Substitutions in a nanobody against a putative phosphate transport regulator

The nanobody covers a mostly helical surface of a putative phosphate transport regulator from Thermotogota. The surface is rich in glutamate, with lysines, serines and hydrophobic side chains in between.

Target sequence: MPRLIDKLFPKESPLRLLKEHADLVLKASSYLPEALELYFEGDLKKITVMSKEVEELERQADDIKARIRASYMKLKFVYFEKSDLMTILHKADSVIDGVDDVLKILQMNSVEGLEKTDIPKNFISLGEDSFKSVQLMHDLIKTLLDIVESSFAPKEIGKEVKEIDELENYEFDTDVRSVELGKMLYAQKNRMNPVDILYLEKLTTTISDIADSAENVAEAILMVIKS

Starting nanobody: EVQLVESGGGLVQPGGSLRLSCAASGFTLNDNDYIGWVRRAPGKGEELVARIQLVGSRTSYADSVKGRFTISADISKNTAYLQMNSLRVEDTAVYYCAKSTRLLIRRDIDADYWGQGTLVTVSS

Structure prediction before any mutation:
Amino acid sequence: MPRLIDKLFPKESPLRLLKEHADLVLKASSYLPEALELYFEGDLKKITVMSKEVEELERQADDIKARIRASYMKLKFVYFEKSDLMTILHKADSVIDGVDDVLKILQMNSVEGLEKTDIPKNFISLGEDSFKSVQLMHDLIKTLLDIVESSFAPKEIGKEVKEIDELENYEFDTDVRSVELGKMLYAQKNRMNPVDILYLEKLTTTISDIADSAENVAEAILMVIKS
Amino acid sequence: EVQLVESGGGLVQPGGSLRLSCAASGFTLNDNDYIGWVRRAPGKGEELVARIQLVGSRTSYADSVKGRFTISADISKNTAYLQMNSLRVEDTAVYYCAKSTRLLIRRDIDADYWGQGTLVTVSS
């Protein structure tokens, strides 16, 4: 009967909807590096536009979440437990929430006098690291779909484990860069308004939390495939 | 062999147009990529004139070329383009195609792959 269930839901399966959700998360996170570049260039108008576009992507992601929940209420899930899929979905949704938060924080305060420091470049690099972590997370969700479609072929499981390791190692490197950026910020303590240092530290944490959220998806997937 | 090959440069009068092409070979352009056009005029540093992020097809331009230049990509042809309109003498430079998996930052351009360059001369 597993084959009949697979044939009944090829395009509307909760797992394919999870992939569609991940596509929106990836698209939203792609704004991070350029949004940070624009922030330090002082182009608040473009950041406001990006923020509205991410809000729309977040709304679309919420619609997919509702469709996954509705699909689950009607169907038995034969590949892995319902709670495991919902955990993966919840953690993936935290990623796009974090992207939205960054764009909102960028609109709250303008910090001047950083042009001749390495702080702008390091913020942009941190945003790129978080975006890369989301790209890797997106790959994991694609491979999870491949695992299910291949009836848990060992080759696809091995690929997923390797990709999980890659994301975890990348997130570690992101944490190192986050610490170095924090050191750069506190090095300005005698020349910069303390409120601006706190603001930029909050921005640093909010950006790096996106990468941590992507790693949480990897951990949730690992728990599914090793059982 | 991984290559970016530029073409379409040449001599043109002020107010004219050129279309540069950047053909990728040995790899496939995908949504993870940024493509940029960087120019170097005699006695000047590098300037990122245009950038496209293939995820979402988002474009960005230097102020010096905004409204006159258009960057695009055709993934099915593995090629990126720079349409240059209303050319000025100061646009004279060698134009390089650049590809990166990270943002091509305007202040510090660092790319994974560079083309050999194509000369654009704008002269009456």

All structures and binding effects described here are computed, and none is measured. Residues are numbered sequentially along each chain, not by an antibody scheme. Each mutant is made from, and compared with, the best design so far.

1. R51Y/R102A/D108Y changes three charged residues. Arg51 in CDR2 forms salt bridges with target Glu34 and Glu37. In CDR3, Arg102 contacts target Ser125, Glu128, Asp129 and Tyr170, and Asp108 pairs with target Lys121. The mutant is predicted to diminish binding greatly. No reliable pose emerges; lost charge pairing may be responsible, but no single substitution can be blamed.

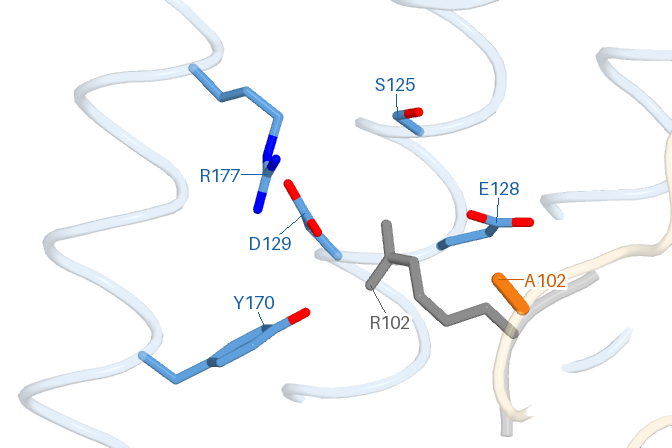
R102A near target Ser125, Glu128 and Asp129, with the old side chain gray, the new one orange and target residues blue. Throughout, dashed lines are the polar contacts of just the one model drawn; the discussion ignores those that don't recur across predictions.

2. R58F replaces a CDR2 arginine that hydrogen-bonds to target Ser30, rests against Tyr31 and pairs with Glu34. Predicted binding diminishes. The nanobody sits differently, with its phenylalanine against target Leu26, Lys27, Ser30 and Phe131, packing that apparently cannot repay the lost polar contacts.

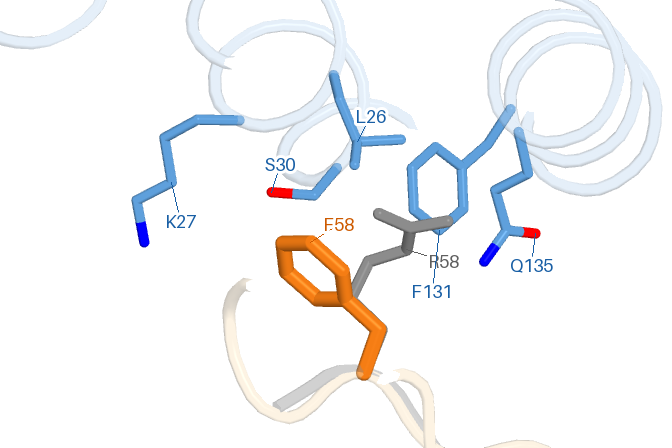
R58F near target Leu26, Lys27, Ser30 and Phe131, with the old binder laid onto the new pose.

3. V55L enlarges a CDR2 valine that touches target Ser30. It is predicted to boost binding and is carried forward. Leucine keeps that contact and also reaches target Leu26 and Phe131, probably burying more hydrophobic surface.

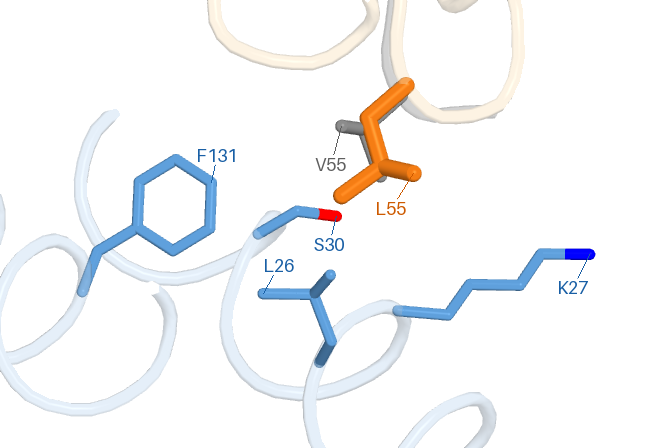
V55L beside target Leu26, Ser30 and Phe131.

4. R51F puts an aromatic ring in place of the arginine bridging target Glu34 and Glu37. Predicted binding diminishes sharply, and the nanobody cannot be placed reliably. The two carboxylates likely need a positive partner.

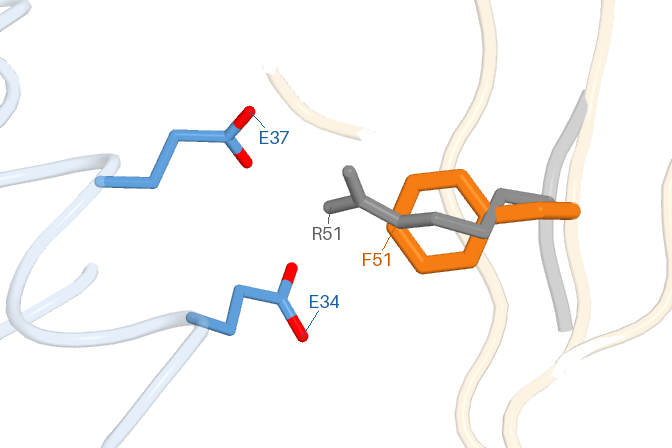
R51F laid onto the earlier pose, near target Glu34 and Glu37.

5. R58Y exchanges the arginine that meets target Ser30, Tyr31 and Glu34. The substitution is predicted to diminish binding. Tyrosine lies against target Ser30 and Phe131 in a different pose, suggesting that a ring, even with a hydroxyl, cannot stand in for arginine's charge and hydrogen bonds.

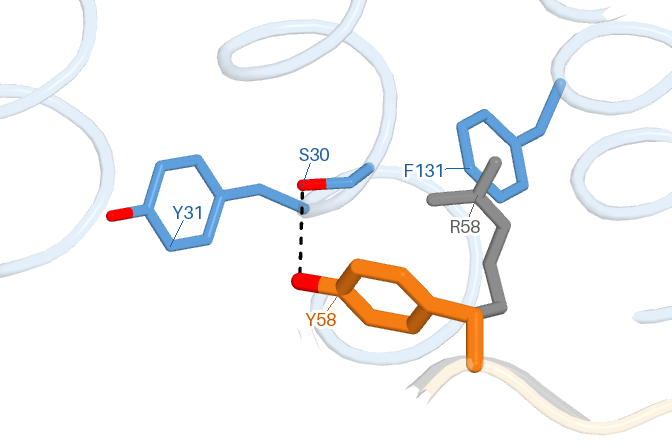
R58Y near target Ser30, Tyr31 and Phe131, with the old binder laid onto the new pose.

6. R102S shortens the residue that hydrogen-bonds to the target's Ser125 backbone, lies along Glu128 and pairs with Asp129. Modelled binding diminishes greatly. Serine hydrogen-bonds to target Glu128, but the pose shifts, parting binder Arg51 from target Glu34 and binder Leu55 from target Phe131. The arginine may therefore help position the whole nanobody.

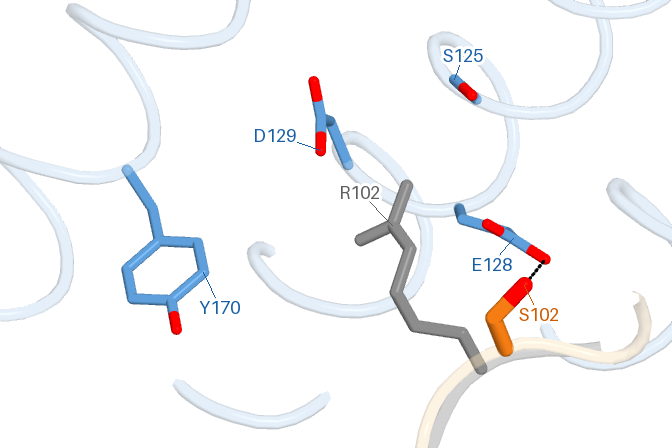
R102S beside target Ser125, Glu128 and Asp129.

7. I105T alters a CDR3 isoleucine resting on target Ile124. It is predicted to diminish binding severely. No dependable pose is found, though threonine is plausibly too short and polar to cover that hydrophobic side chain.

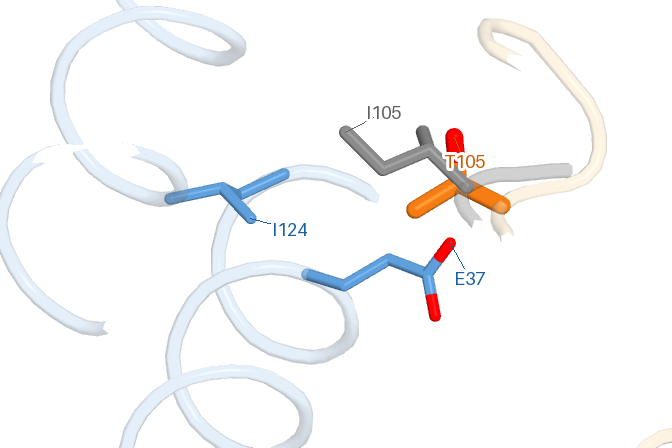
I105T laid onto the earlier pose, near target Glu37 and Ile124.

8. L55I/L103N/I105L changes three aliphatic residues. Leu55 touches target Leu26, Ser30 and Phe131; Leu103 in CDR3 touches target Pro33, Glu37 and Glu128; and Ile105 touches target Ile124. Predicted binding diminishes greatly, and the pose is uncertain. Placing a polar asparagine at a packing site could be costly, but the two changes in branching may matter too.

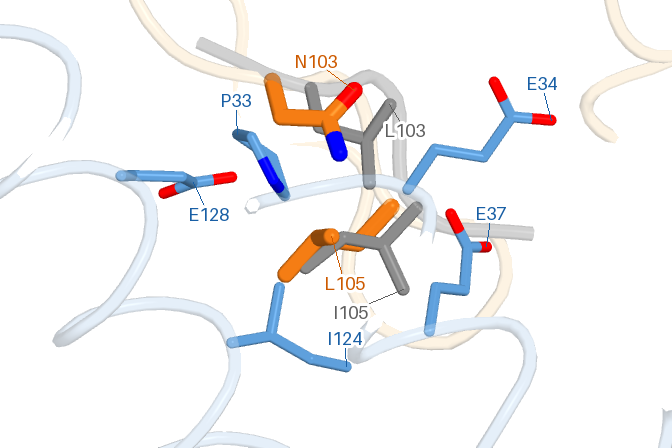
L103N/I105L beside target Pro33, Glu37, Ile124 and Glu128.

9. I105R replaces the isoleucine on target Ile124 with a long, charged residue. The mutant is predicted to boost binding and becomes the best design so far. Arginine still covers target Ile124, while hydrogen-bonding to Ser125 and the Lys121 backbone and pairing with Glu128. Its stem seems to do the isoleucine's job as its tip adds polar contacts, although binder Asp108 loses its salt bridge to target Lys121.

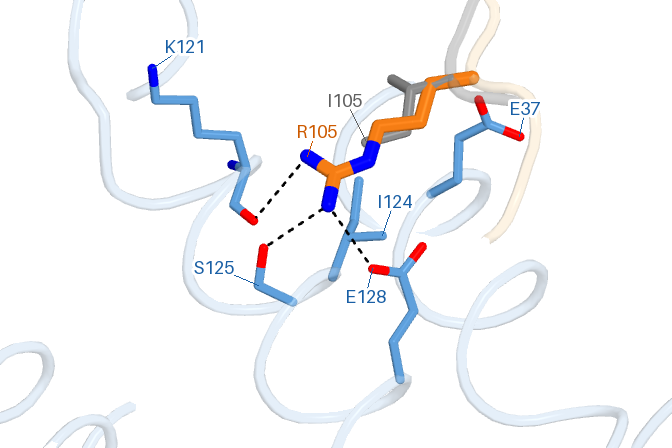
I105R beside target Lys121, Ile124, Ser125 and Glu128.

10. R51Y, now alone, replaces the arginine paired with target Glu34 and Glu37. It is predicted to diminish binding greatly. Tyrosine hydrogen-bonds to target Glu34, apparently a poor exchange for the salt bridges.

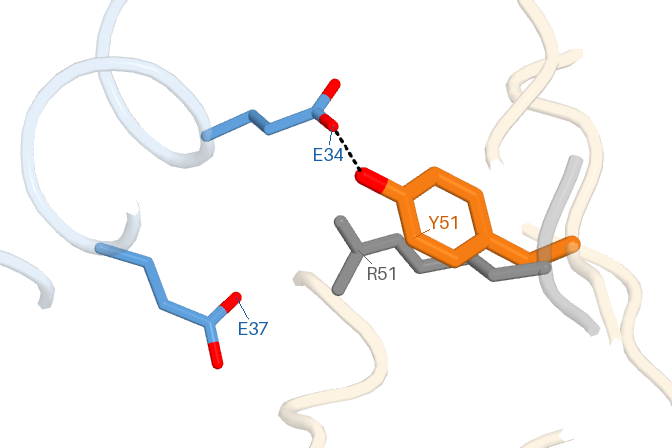
R51Y beside target Glu34 and Glu37.

11. R102D reverses the charge of an arginine that, in the current model, lies against target Glu128. Predicted binding diminishes. Aspartate sits close to that glutamate and probably repels it. A new salt bridge to target Lys132 may explain why the loss is milder than with serine, though the parent designs differ.

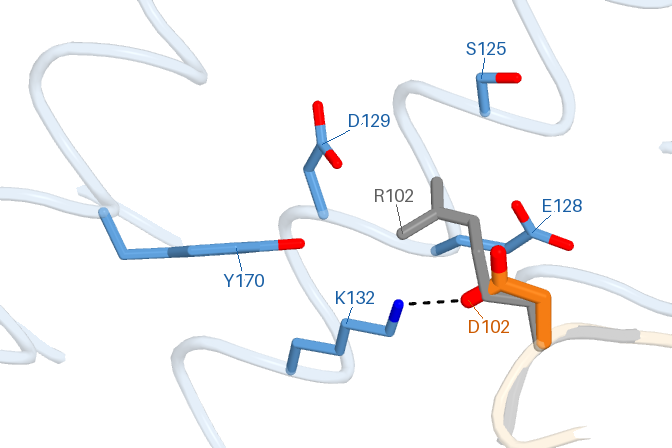
R102D beside target Glu128, Asp129 and Lys132.

12. Y34P/R102K/R105N spans CDR1 and CDR3. Binder Tyr34 only grazes target Ser30, Pro33 and Phe131, Arg102 meets target Glu128, and Arg105 engages target Lys121, Ile124, Ser125 and Glu128. Together the substitutions are predicted to diminish binding sharply. Without a trustworthy pose the cause stays open: proline might distort CDR1, and asparagine lacks arginine's reach.

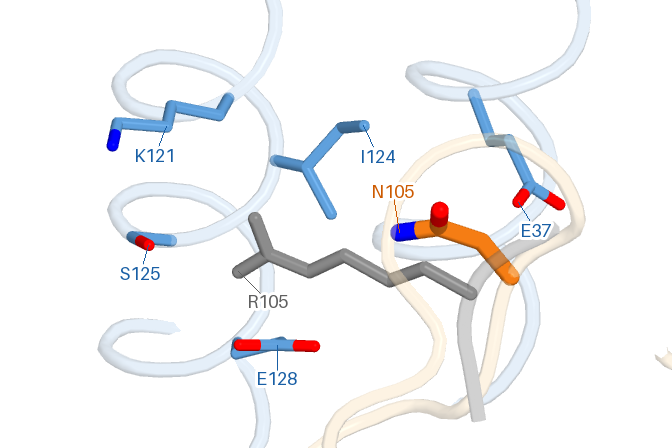
R105N laid onto the earlier pose, near target Lys121, Ile124, Ser125 and Glu128.

13. N32Y/L55F/G56Q enlarges three residues. Asn32 in CDR1 hydrogen-bonds to target Gln135, Leu55 touches target Leu26, Ser30 and Phe131, and binder Gly56 has no lasting contact. The combination is predicted to boost binding, and all three are kept. Tyr32 packs against target Leu26 and Gln135, Phe55 against target Leu26, Lys27 and Ser30, and Gln56 against target Lys27. Target Glu34 trades its salt bridge with binder Arg51 for packing and a hydrogen bond with binder Tyr34, while binder Gln53 loses its bond to target Ser30. Broader packing probably explains the gain, which cannot be assigned to one substitution.

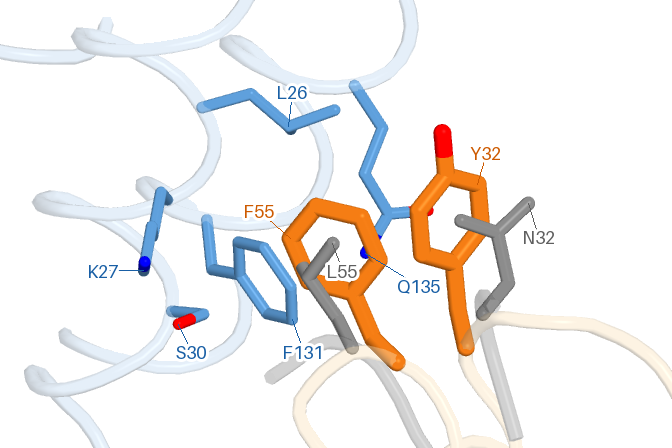
N32Y/L55F beside target Leu26, Lys27, Ser30 and Gln135.

14. R58D reverses the charge of the residue contacting target Ser30, Tyr31 and Glu34. Computed binding diminishes greatly. Aspartate lies near target Glu34, where repulsion is likely. Binder Arg51 regains that glutamate, but binder Tyr34 loses it, and Phe55 leaves target Ser30.

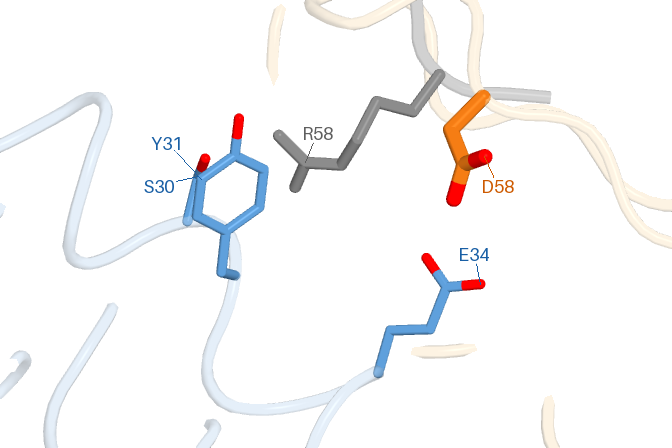
R58D beside target Ser30, Tyr31 and Glu34.

15. R51E swaps the arginine now paired with target Glu37 for glutamate. This is predicted to diminish binding severely. The model settles on no convincing pose, presumably because another carboxylate faces an already acidic patch.

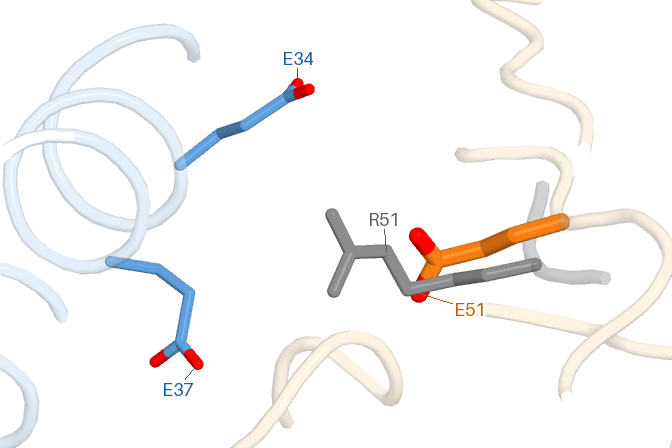
R51E beside target Glu34 and Glu37.

16. Y34S/F55L/R105N shrinks three side chains. Binder Tyr34 contacts target Glu34, Phe55 covers target Leu26, Lys27 and Ser30, and Arg105 now rests on target Lys121 and Ile124. Predicted binding diminishes greatly. No reliable pose is available to explain the result; lost packing is plausible, though Leu55 serves well in earlier designs.

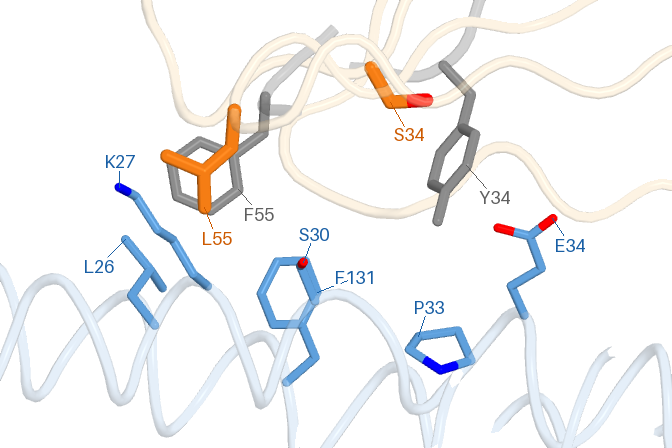
Y34S/F55L beside target Leu26, Lys27, Ser30 and Glu34.

The best design overall is mutant 13, which carries N32Y/V55F/G56Q/I105R relative to the start. These substitutions together are predicted to boost binding greatly, and the interface is modelled with confidence.

Final nanobody: EVQLVESGGGLVQPGGSLRLSCAASGFTLNDYDYIGWVRRAPGKGEELVARIQLFQSRTSYADSVKGRFTISADISKNTAYLQMNSLRVEDTAVYYCAKSTRLLRRRDIDADYWGQGTLVTVSS

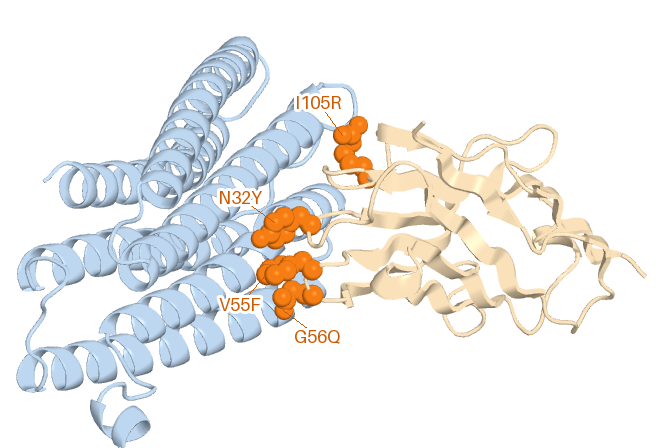
The final complex, with the target pale blue, the binder pale orange and side chains that differ from the start as orange spheres.

The predictions favor a binder that meets this target's acidic residues with arginines. Binder Arg51 and Arg58 serve target Glu37 and Glu34, and Arg102 serves target Glu128 and Asp129; every mutant replacing one of them fares worse. Binder Arg106 pairs with target Glu37 and Glu41 but is never varied. Position 105 favors a side chain long enough to cover target Ile124, with arginine ahead of isoleucine. Binder Leu103 supplies nonpolar packing around target Pro33, although it is never tested alone.

Near target Leu26 and Lys27, the predictions favor bulk: leucine over valine at binder position 55, and then Phe55 together with Tyr32 and Gln56. They disfavor aromatic or acidic residues at binder positions 51 and 58, serine or aspartate at 102, and a short polar side chain at 105.